Interviewer: The target is a DUF2846 domain-containing protein from Natronospirillum: MNYRMSTLLVSFLFVLSACSSLPSEPEGDMALLVFPMETSTAPGNSIWWDYQIFAENMDTGERKPFFLRPAPRVEYEIVVLDTGGRFLLNGWNSRNRNNNRVNQHGLSRYATARSGHLNLYPHRLVVRSENNNQRRRFVPMHPQEQEALLEQIRRDHPDMNNWPSFISGGSLED

The starting minibinder, 79 residues long, is: MKAEEVLELLEEAKKRLEEAPEGAAELIDAALEAFDNANYAVDGDPDYDVNDEEKEEIREAYEDLKESYVEFIREHVPQ

A model of the two together, with the target as the first chain:
């Protein structure tokens, strides 16, 4: 029993390490999907919600959680996908970091993730905390902001320099 | 924003998605706007003036739009 639980924990850690040390070139149908983020707090306020987007690959039917953890100076989250596809972002929850209370919320968006690419979702999740309240919005990114973020990601993760970029989003063509 | 305005966004986005696919990016953007406003209203965002009965009306219109939206994405957005 304990040995199997330890094995599961080690396997989870290896998956996380594998995500942070991706091959220098894309392999198979793998895709990377980036969710831009921005957080701000008024004096005396903090960020206490984590988000889990319920994503479904419309092409395969596979469901996958996308975890977004807003925090000061955190400007993106990278989701590692086994394959590309058209992902329906179909609802999400928020979890309070302090007491683990979970609230369900609606969301209806889609993201196209092209296999073999570093895909950028072109809307930034903006989280603002003020007056003991936290508001969240997806805000379209200006093209210059998109390019600047991709350059930052490549500086933060040099192993991604050989991944061609693709702008994910709600349009039929780029 | 009043519930009637949110319902109008949802209904108009649904009509546009069902009638014509030209300007598909614009149609998708309209649906996203309608979804976002509906979700903020149902979540109790203070910018929205919506009572509990109106939230239920919004949820129903939301699901109708979502059906049209998913079908549109499946038919028109390349893999």
């Amino acid at each position: 029993m304990n040995y199997r639980m330890s094995t599961l924990l080690v396997s989870f850690l290896f998956v996380l390490s594998a995500c942070s040390s991706l091959p220098s070139e894309p392999e198979g149908d793998m895709a990377l999907l980036v969710f831009p983020m921005e957080t701000s707090t008024a004096p005396g306020n903090s960020i206490w919600w984590d988000y889990q987007i319920f994503a479904e690959n419309m092409d395969t039917g596979e469901r996958k959680p996308f975890f977004l953890r807003p925090a000061p100076r955190v400007e993106y989250e990278i989701v590692v996908l086994d394959t590309g596809g058209r992902f329906l972002l179909n609802g999400w929850n928020s979890r309070n970091r302090n007491n683990n209370r979970v609230n369900q919320h609606g969301l209806s968006r889609y993201a196209t993730a092209r296999s073999g690419h570093l895909n950028l979702y072109p809307h930034r999740l903006v989280v603002r905390s003020e007056n003991n309240n936290q508001r969240r919005r997806f805000v379209p990114m200006h093209p210059q902001e998109q390019e600047a973020l991709l350059e930052q990601i490549r500086r933060d993760h040099p192993d991604m320099n050989n991944w061609p970029s693709f702008i994910s989003g709600g349009s039929l063509e780029d | 924003m009043k519930a009637e305005e949110v319902l109008e966004l949802l209904e108009e986005a649904k009509k546009r998605l069902e009638e014509a696919p030209e300007g598909a990016a614009e149609l998708i953007d309209a649906a996203l706007e309608a979804f976002d406003n509906a979700n903020y209203a149902v979540d109790g965002d203070p910018d929205y003036d919506v009572n509990d009965e109106e939230k239920e009306e919004i949820r129903e219109a939301y699901e109708d739009l979502k059906e049209s939206y998913v079908e549109f994405i499946r038919e028109h957005v390349p893999q």

Where do they meet?

Designer: Mostly on the target's strands, at a site rich in arginine. Binder helix 2 and the following loop face target residues 105 to 109 and Arg135 to Arg137. Helix 3 and the tail reach target Met58, Arg86, Leu88 and Tyr110. All structures and binding effects here are computed, judgments from a model's view of the interface rather than measurements.

Interviewer: Take Asp43→Asn with Tyr62→His. Binder Asp43 hydrogen-bonds to target His105 and pairs with Arg136, while Tyr62 hydrogen-bonds to target Ser108.

Designer: This mutant is predicted to bind far worse than the start. The model cannot place it reliably, so its contacts are unknown. Losing a negative charge and shortening a hydrogen-bonding side chain could both matter.

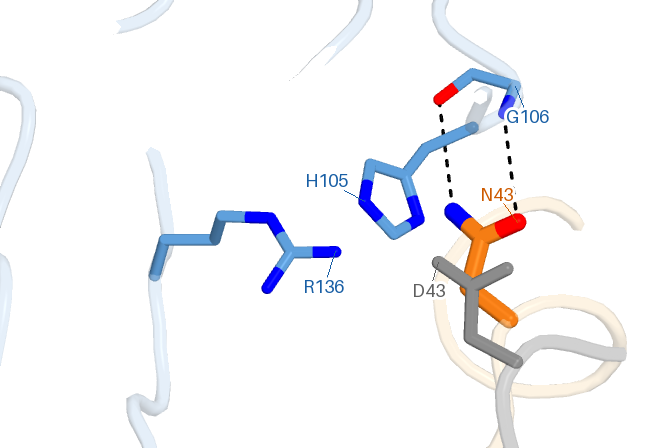
Asp43→Asn near target His105, Gly106 and Arg136, with the old side chain gray, the new one orange and target residues blue. These views use one predicted model apiece and draw its polar contacts as dashes; the text counts only contacts that most of the models share.

Interviewer: What about Asp43→Tyr with Phe35→Ser, where the phenylalanine rests against target Ser108?

Designer: The calculation strongly disfavors it. Tyr43 lies along target Gln104, His105 and Gly106 without a salt bridge, and Ser35 only grazes Ser108. Binder Asn39 and Tyr62 also lose their hydrogen bonds, suggesting the whole patch loosens.

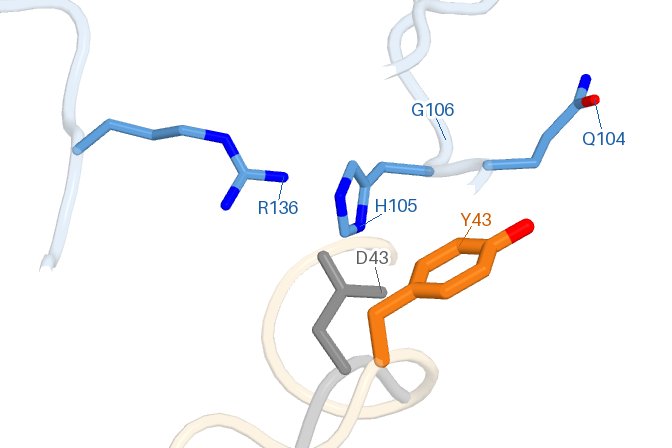
Asp43→Tyr with target Gln104, His105, Gly106 and Arg136.

Interviewer: And Ala20→Ile with Asn39→Ser? Ala20 sits in a loop off the interface, while Asn39 touches target Gly106 and hydrogen-bonds to its backbone.

Designer: Together they are predicted to weaken binding. Ser39 keeps the hydrogen bond but loses the packing, and Ile20 stays off the target. The smaller side chain may cover Gly106 less well, though either swap could be responsible.

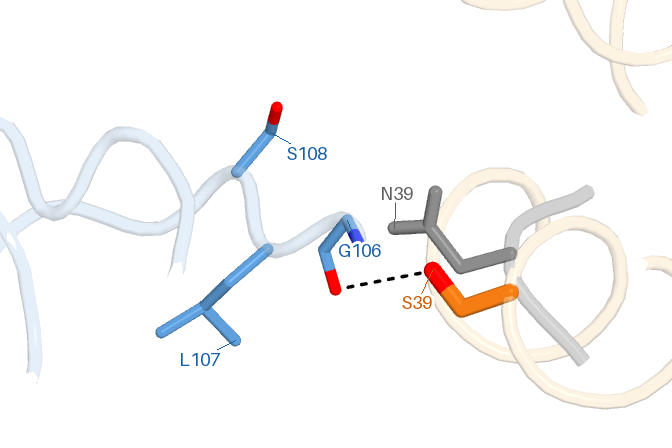
Asn39→Ser beside target Gly106, Leu107 and Ser108.

Interviewer: Early in helix 2 come Ala24→Pro and Glu26→Val. Neither old residue has a lasting target contact.

Designer: This is expected to be a much stronger binder, and it becomes the running best. Pro24 brushes target Leu172 and Asp174, while Val26 makes no firm contact, so contacts explain little. Proline may steady the start of the helix, and dropping glutamate may ease repulsion from the target's acidic tail.

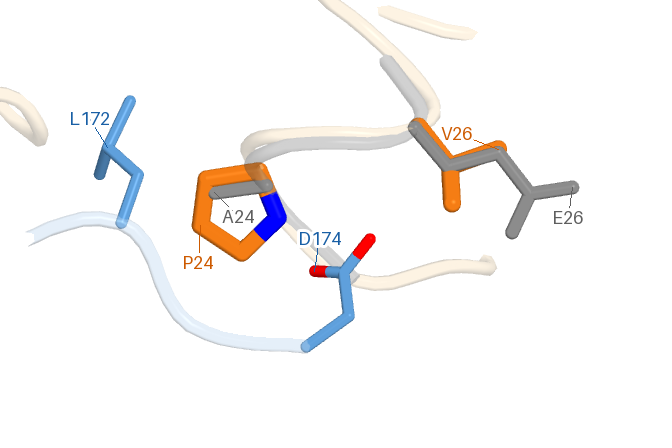
Ala24→Pro and Glu26→Val near target Leu172 and Asp174.

Interviewer: On that background, Asp43→Ser and Val77→Glu? Asp43 holds target His105 and Arg136. Val77 nestles among target Arg86, Tyr110 and Leu172, with a backbone hydrogen bond to Arg86.

Designer: By the model, it is much less likely to bind. Both new residues lose hold of the target. Serine is short and uncharged, and glutamate probably suits the valine's partly hydrophobic niche poorly, despite the nearby arginine.

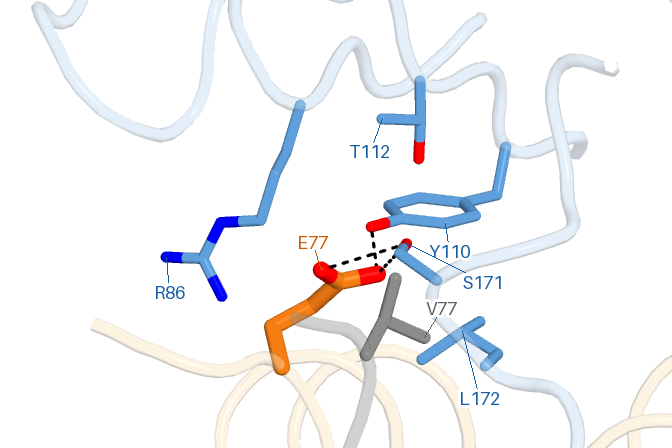
Val77→Glu with target Arg86, Tyr110, Thr112, Ser171 and Leu172.

Interviewer: What does Pro24→Ile do alone, given the proline's light touch on target Leu172 and Asp174?

Designer: It is predicted to weaken binding greatly. Ile24 keeps neither contact. Since another hydrophobic residue cannot substitute, proline's backbone constraint is probably what counts.

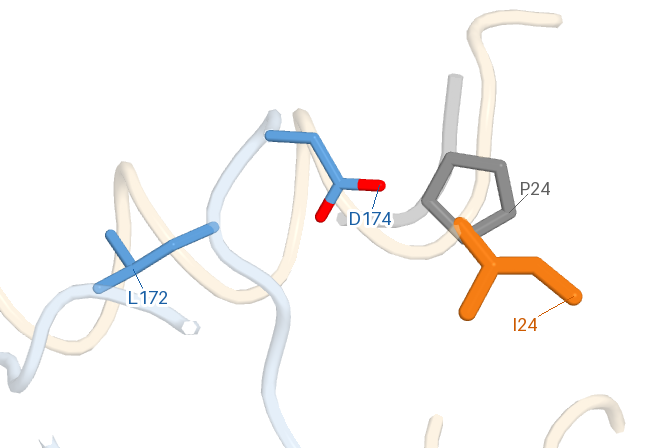
Pro24→Ile near target Leu172 and Asp174.

Interviewer: Consider Asp43→Glu and Asp45→Glu. Asp43 engages target His105 and Arg136, and loop residue Asp45 bridges target Arg135 and Arg137.

Designer: The pair is heavily disfavored by the calculation, which finds no dependable docking arrangement. Charge is unchanged, so the shorter reach or backbone preferences of aspartate may matter at one position or both.

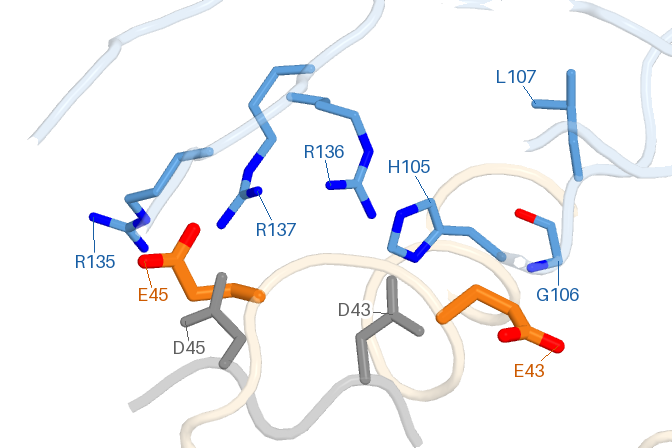
Asp43→Glu and Asp45→Glu laid onto the earlier design's pose, with target His105 to Leu107 and Arg135 to Arg137.

Interviewer: In helix 3, Tyr62→Phe and Tyr69→Gly? Tyr62 hydrogen-bonds to the side chain and backbone of target Ser108, and Tyr69 to the backbone of target Tyr110.

Designer: Expect a far weaker binder. Phe62 still leans on Ser108 but has no hydroxyl to bond with, and Gly69 hardly reaches Tyr110. Beyond those lost bonds, glycine may destabilize the helix.

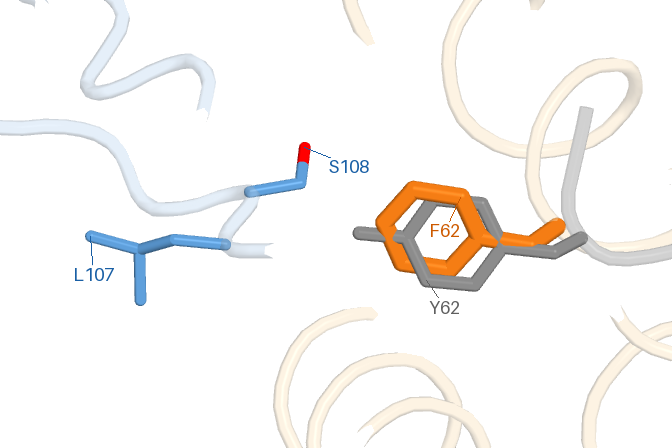
Tyr62→Phe beside target Leu107 and Ser108.

Interviewer: How about Ala25→Tyr with Asp45→Leu? Ala25 just reaches target Leu172, and Asp45 pairs with target Arg135 and Arg137.

Designer: That mutant is predicted to bind much worse, and its placement is too uncertain to read contacts from. Leucine cannot form salt bridges, and tyrosine may crowd the target's tail.

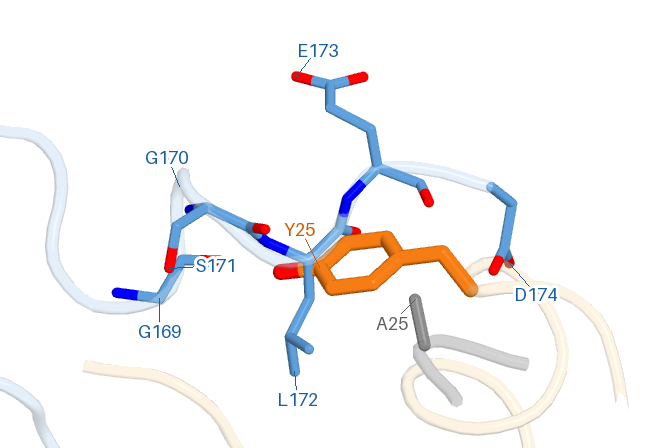
Ala25→Tyr laid onto the earlier design's pose, with target Gly169 through Asp174.

Interviewer: And Gly23→Met with Phe35→Leu? Loop residue Gly23 skims target Asp174, while Phe35 lies against target Ser108.

Designer: The model rates it far less likely to bind. Met23 has no stable contact. Leu35 still meets Ser108, but binder Asn39, Tyr62 and Tyr69 lose hydrogen bonds to the target backbone. The loop may need glycine's flexibility, or the ring at 35 may support its neighbors.

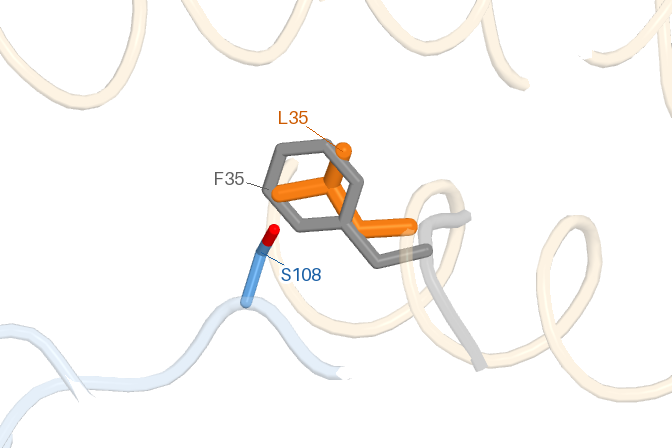
Phe35→Leu against target Ser108.

Interviewer: Then Asp36→Glu and Gln79→Arg. Asp36 forms a salt bridge with target Arg109, and the terminal Gln79 touches target Asp59.

Designer: Predicted binding is about the same, so the running best stays. Glu36 leaves Arg109 and grazes target Arg136, Arg137 and Phe138. Arg79 gains a salt bridge with Asp59 but sits close to the like-charged target Arg86. Gains and losses may cancel.

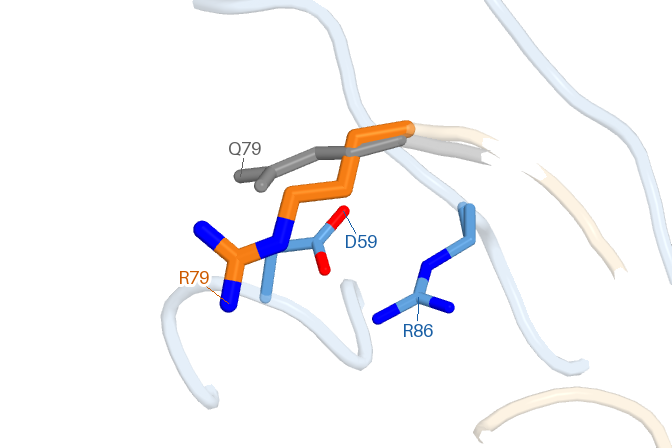
Gln79→Arg with target Asp59 and Arg86.

Interviewer: What about Ala25→Leu by itself, at that faint contact with target Leu172?

Designer: The swap is predicted to weaken binding sharply. Leu25 only brushes target Gly169, Glu173 and Asp174. As with tyrosine, the likely trouble is bulk where the target's tail passes close.

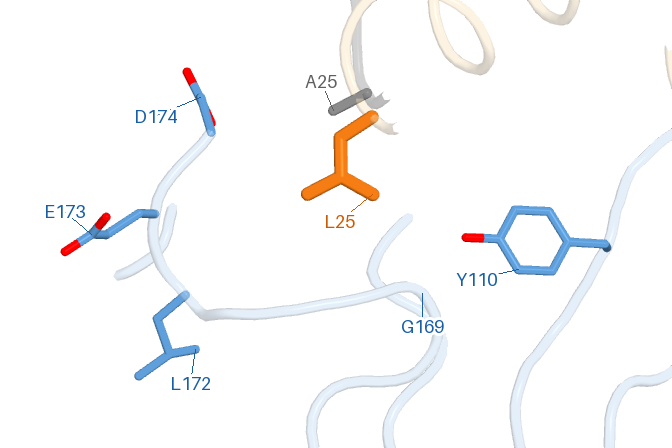
Ala25→Leu with target Tyr110, Gly169 and Leu172 to Asp174.

Interviewer: Phe35→Tyr and Asp36→Pro change the neighbors that meet target Ser108 and Arg109, respectively. How do they fare?

Designer: They are strongly disfavored by the calculation. Tyr35 keeps its contact with Ser108, but Pro36 has no target partner. A proline in mid-helix removes a backbone hydrogen bond and probably distorts helix 2, so this says little about tyrosine itself.

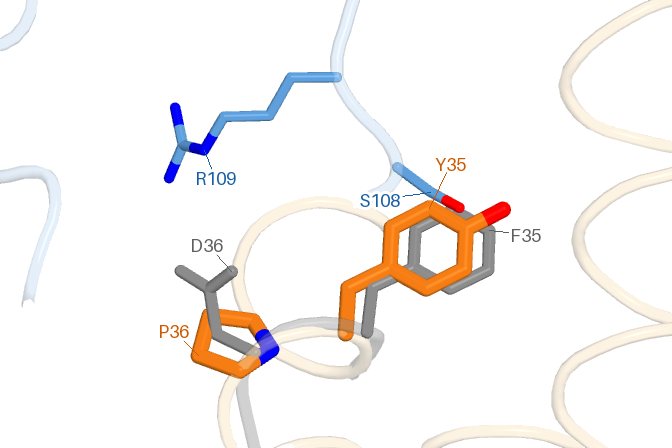
Phe35→Tyr and Asp36→Pro with target Ser108 and Arg109.

Interviewer: And Tyr69→Val with Ile73→Asp? Tyr69 bonds to the backbone of target Tyr110, and Ile73 sits against target Met58 and Tyr110.

Designer: This is expected to be a much weaker binder. Val69 loses contact, and Asp73 trades hydrophobic packing for a salt bridge with target Arg86. Binder Val70 also leaves target Leu88. A new ion pair apparently cannot make up for those losses.

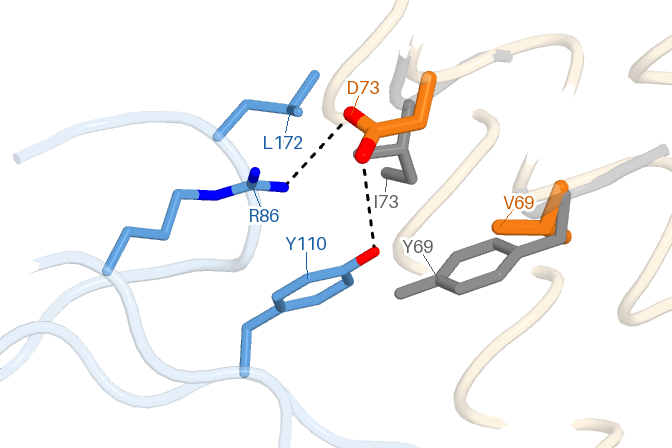
Ile73→Asp and Tyr69→Val, with the old binder laid onto the new pose, near target Arg86, Tyr110 and Leu172.

Interviewer: What of Asp29→Glu with Leu32→Ala? Asp29 has no regular partner, and Leu32 lies against target Arg109.

Designer: The mutant is predicted to bind better and becomes the running best. Glu29 hydrogen-bonds to target His123, and Ala32 still touches Arg109. The longer acid plausibly supplies the reach while alanine leaves the arginine room, but their contributions cannot be separated.

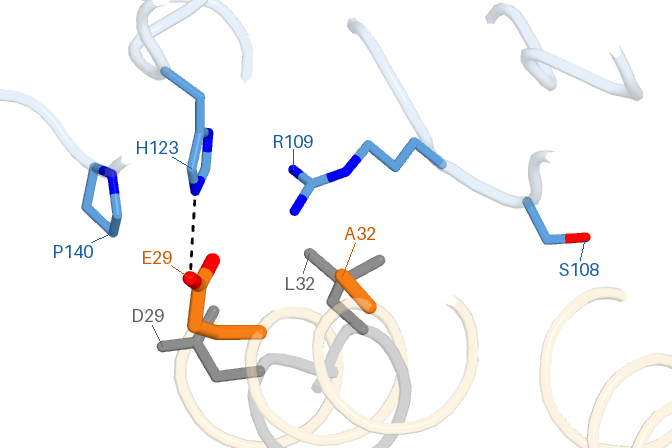
Leu32→Ala and Asp29→Glu with target Ser108, Arg109, His123 and Pro140.

Interviewer: From there, Val26→Asp and Ala32→Asp? Val26 lightly touches target Asp174, and Ala32 touches target Arg109.

Designer: It is less likely to bind, by the model. Asp32 gains a salt bridge with Arg109, but binder Glu29 loses target His123, and Asp26 makes no lasting contact. An acid at 26 may be repelled by Asp174, and one at 32 may displace Glu29.

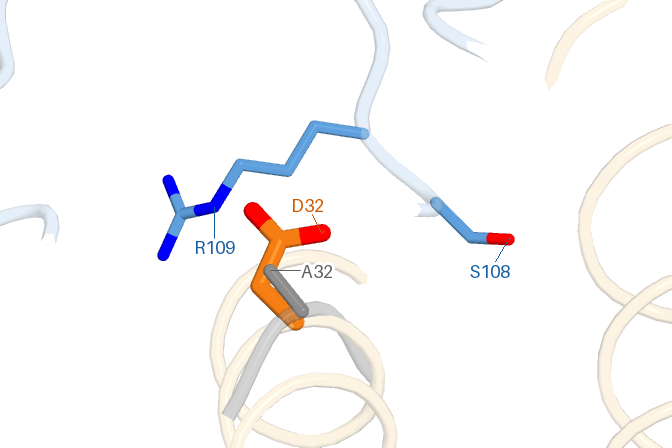
Ala32→Asp beside target Ser108 and Arg109.

Interviewer: Take Ile28→Leu alone. In the running best, that helix 2 isoleucine only grazes target Leu172.

Designer: It is predicted to strengthen binding, and it is carried forward. Leu28 settles against target Tyr110, while binder Tyr69 and Val70 regain packing with target Arg109 and Leu88. Leucine branches farther from the backbone, which probably fits both the helix and the aromatic surface better.

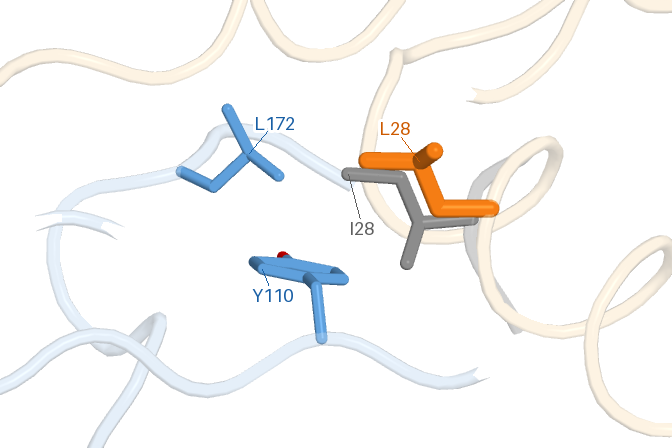
Ile28→Leu with target Tyr110 and Leu172.

Interviewer: And Asp36→Leu, at the salt bridge with target Arg109?

Designer: The calculation disfavors it. Leu36 rests against target Arg137, and binder Glu29 and Glu33 pick up salt bridges, but Asp43 loses its bridge to Arg136, and Asp45 and Tyr40 lose Arg137. Since the glutamate mutant also left Arg109 with no predicted net cost, keeping an acid here may matter more than that particular pairing.

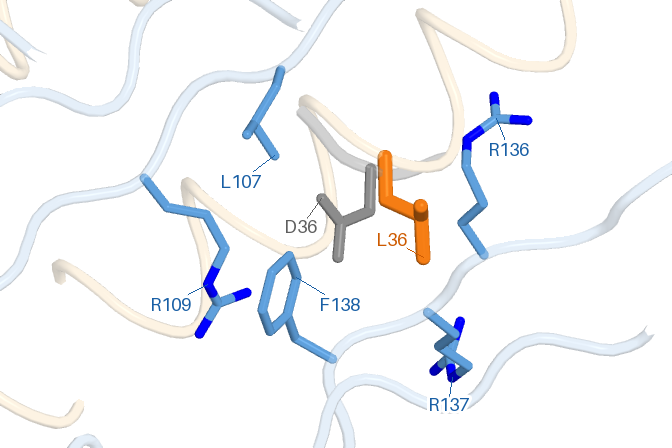
Asp36→Leu with target Leu107, Arg109 and Arg136 to Phe138.

Interviewer: Which design comes out best overall?

Designer: The one carrying Ala24→Pro, Glu26→Val, Ile28→Leu, Asp29→Glu and Leu32→Ala. It is predicted to bind far better than the start, with a confidently modelled interface in which binder residues 24 to 26 lie along target Leu172 to Asp174.

Its sequence is: MKAEEVLELLEEAKKRLEEAPEGPAVLLEAAAEAFDNANYAVDGDPDYDVNDEEKEEIREAYEDLKESYVEFIREHVPQ

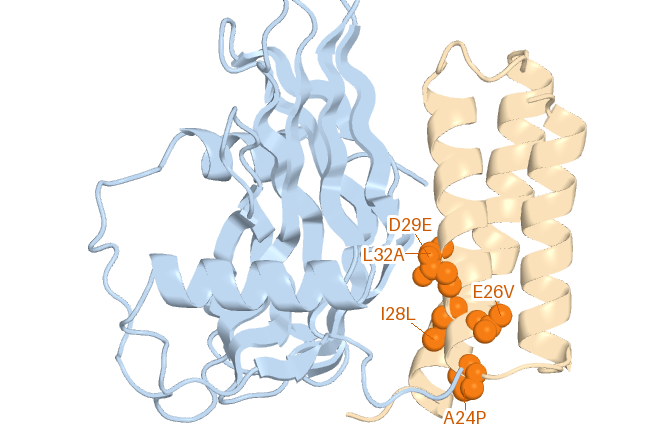
The whole final complex, with the target pale blue, the binder pale orange and side chains that differ from the start as orange spheres.

Interviewer: So what does this target want from a binder?

Designer: Near the target's tail, the predictions favor proline at binder position 24 and a small residue at 25, with leucine at 28 against target Tyr110. Single swaps support each of those. From paired swaps, they favor uncharged valine at 26, glutamate at 29 reaching target His123, and alanine at 32.

Along the arginine-rich strands, they favor an acid at 36 and aspartates at 43 and 45. Binder Phe35, Asn39, Tyr62 and Tyr69 hold the target stretch from Gly106 to Tyr110 through packing and hydrogen bonds, while Ile73 and Val77 supply hydrophobic contact around Tyr110. Apart from position 36, those were only changed in pairs, so their individual weights are uncertain.

The predictions argue against bulk at 25, proline or glycine in mid-helix, and trading hydrophobic contacts for charges. On this target, a new salt bridge is no guarantee of better predicted binding if the surrounding fit suffers.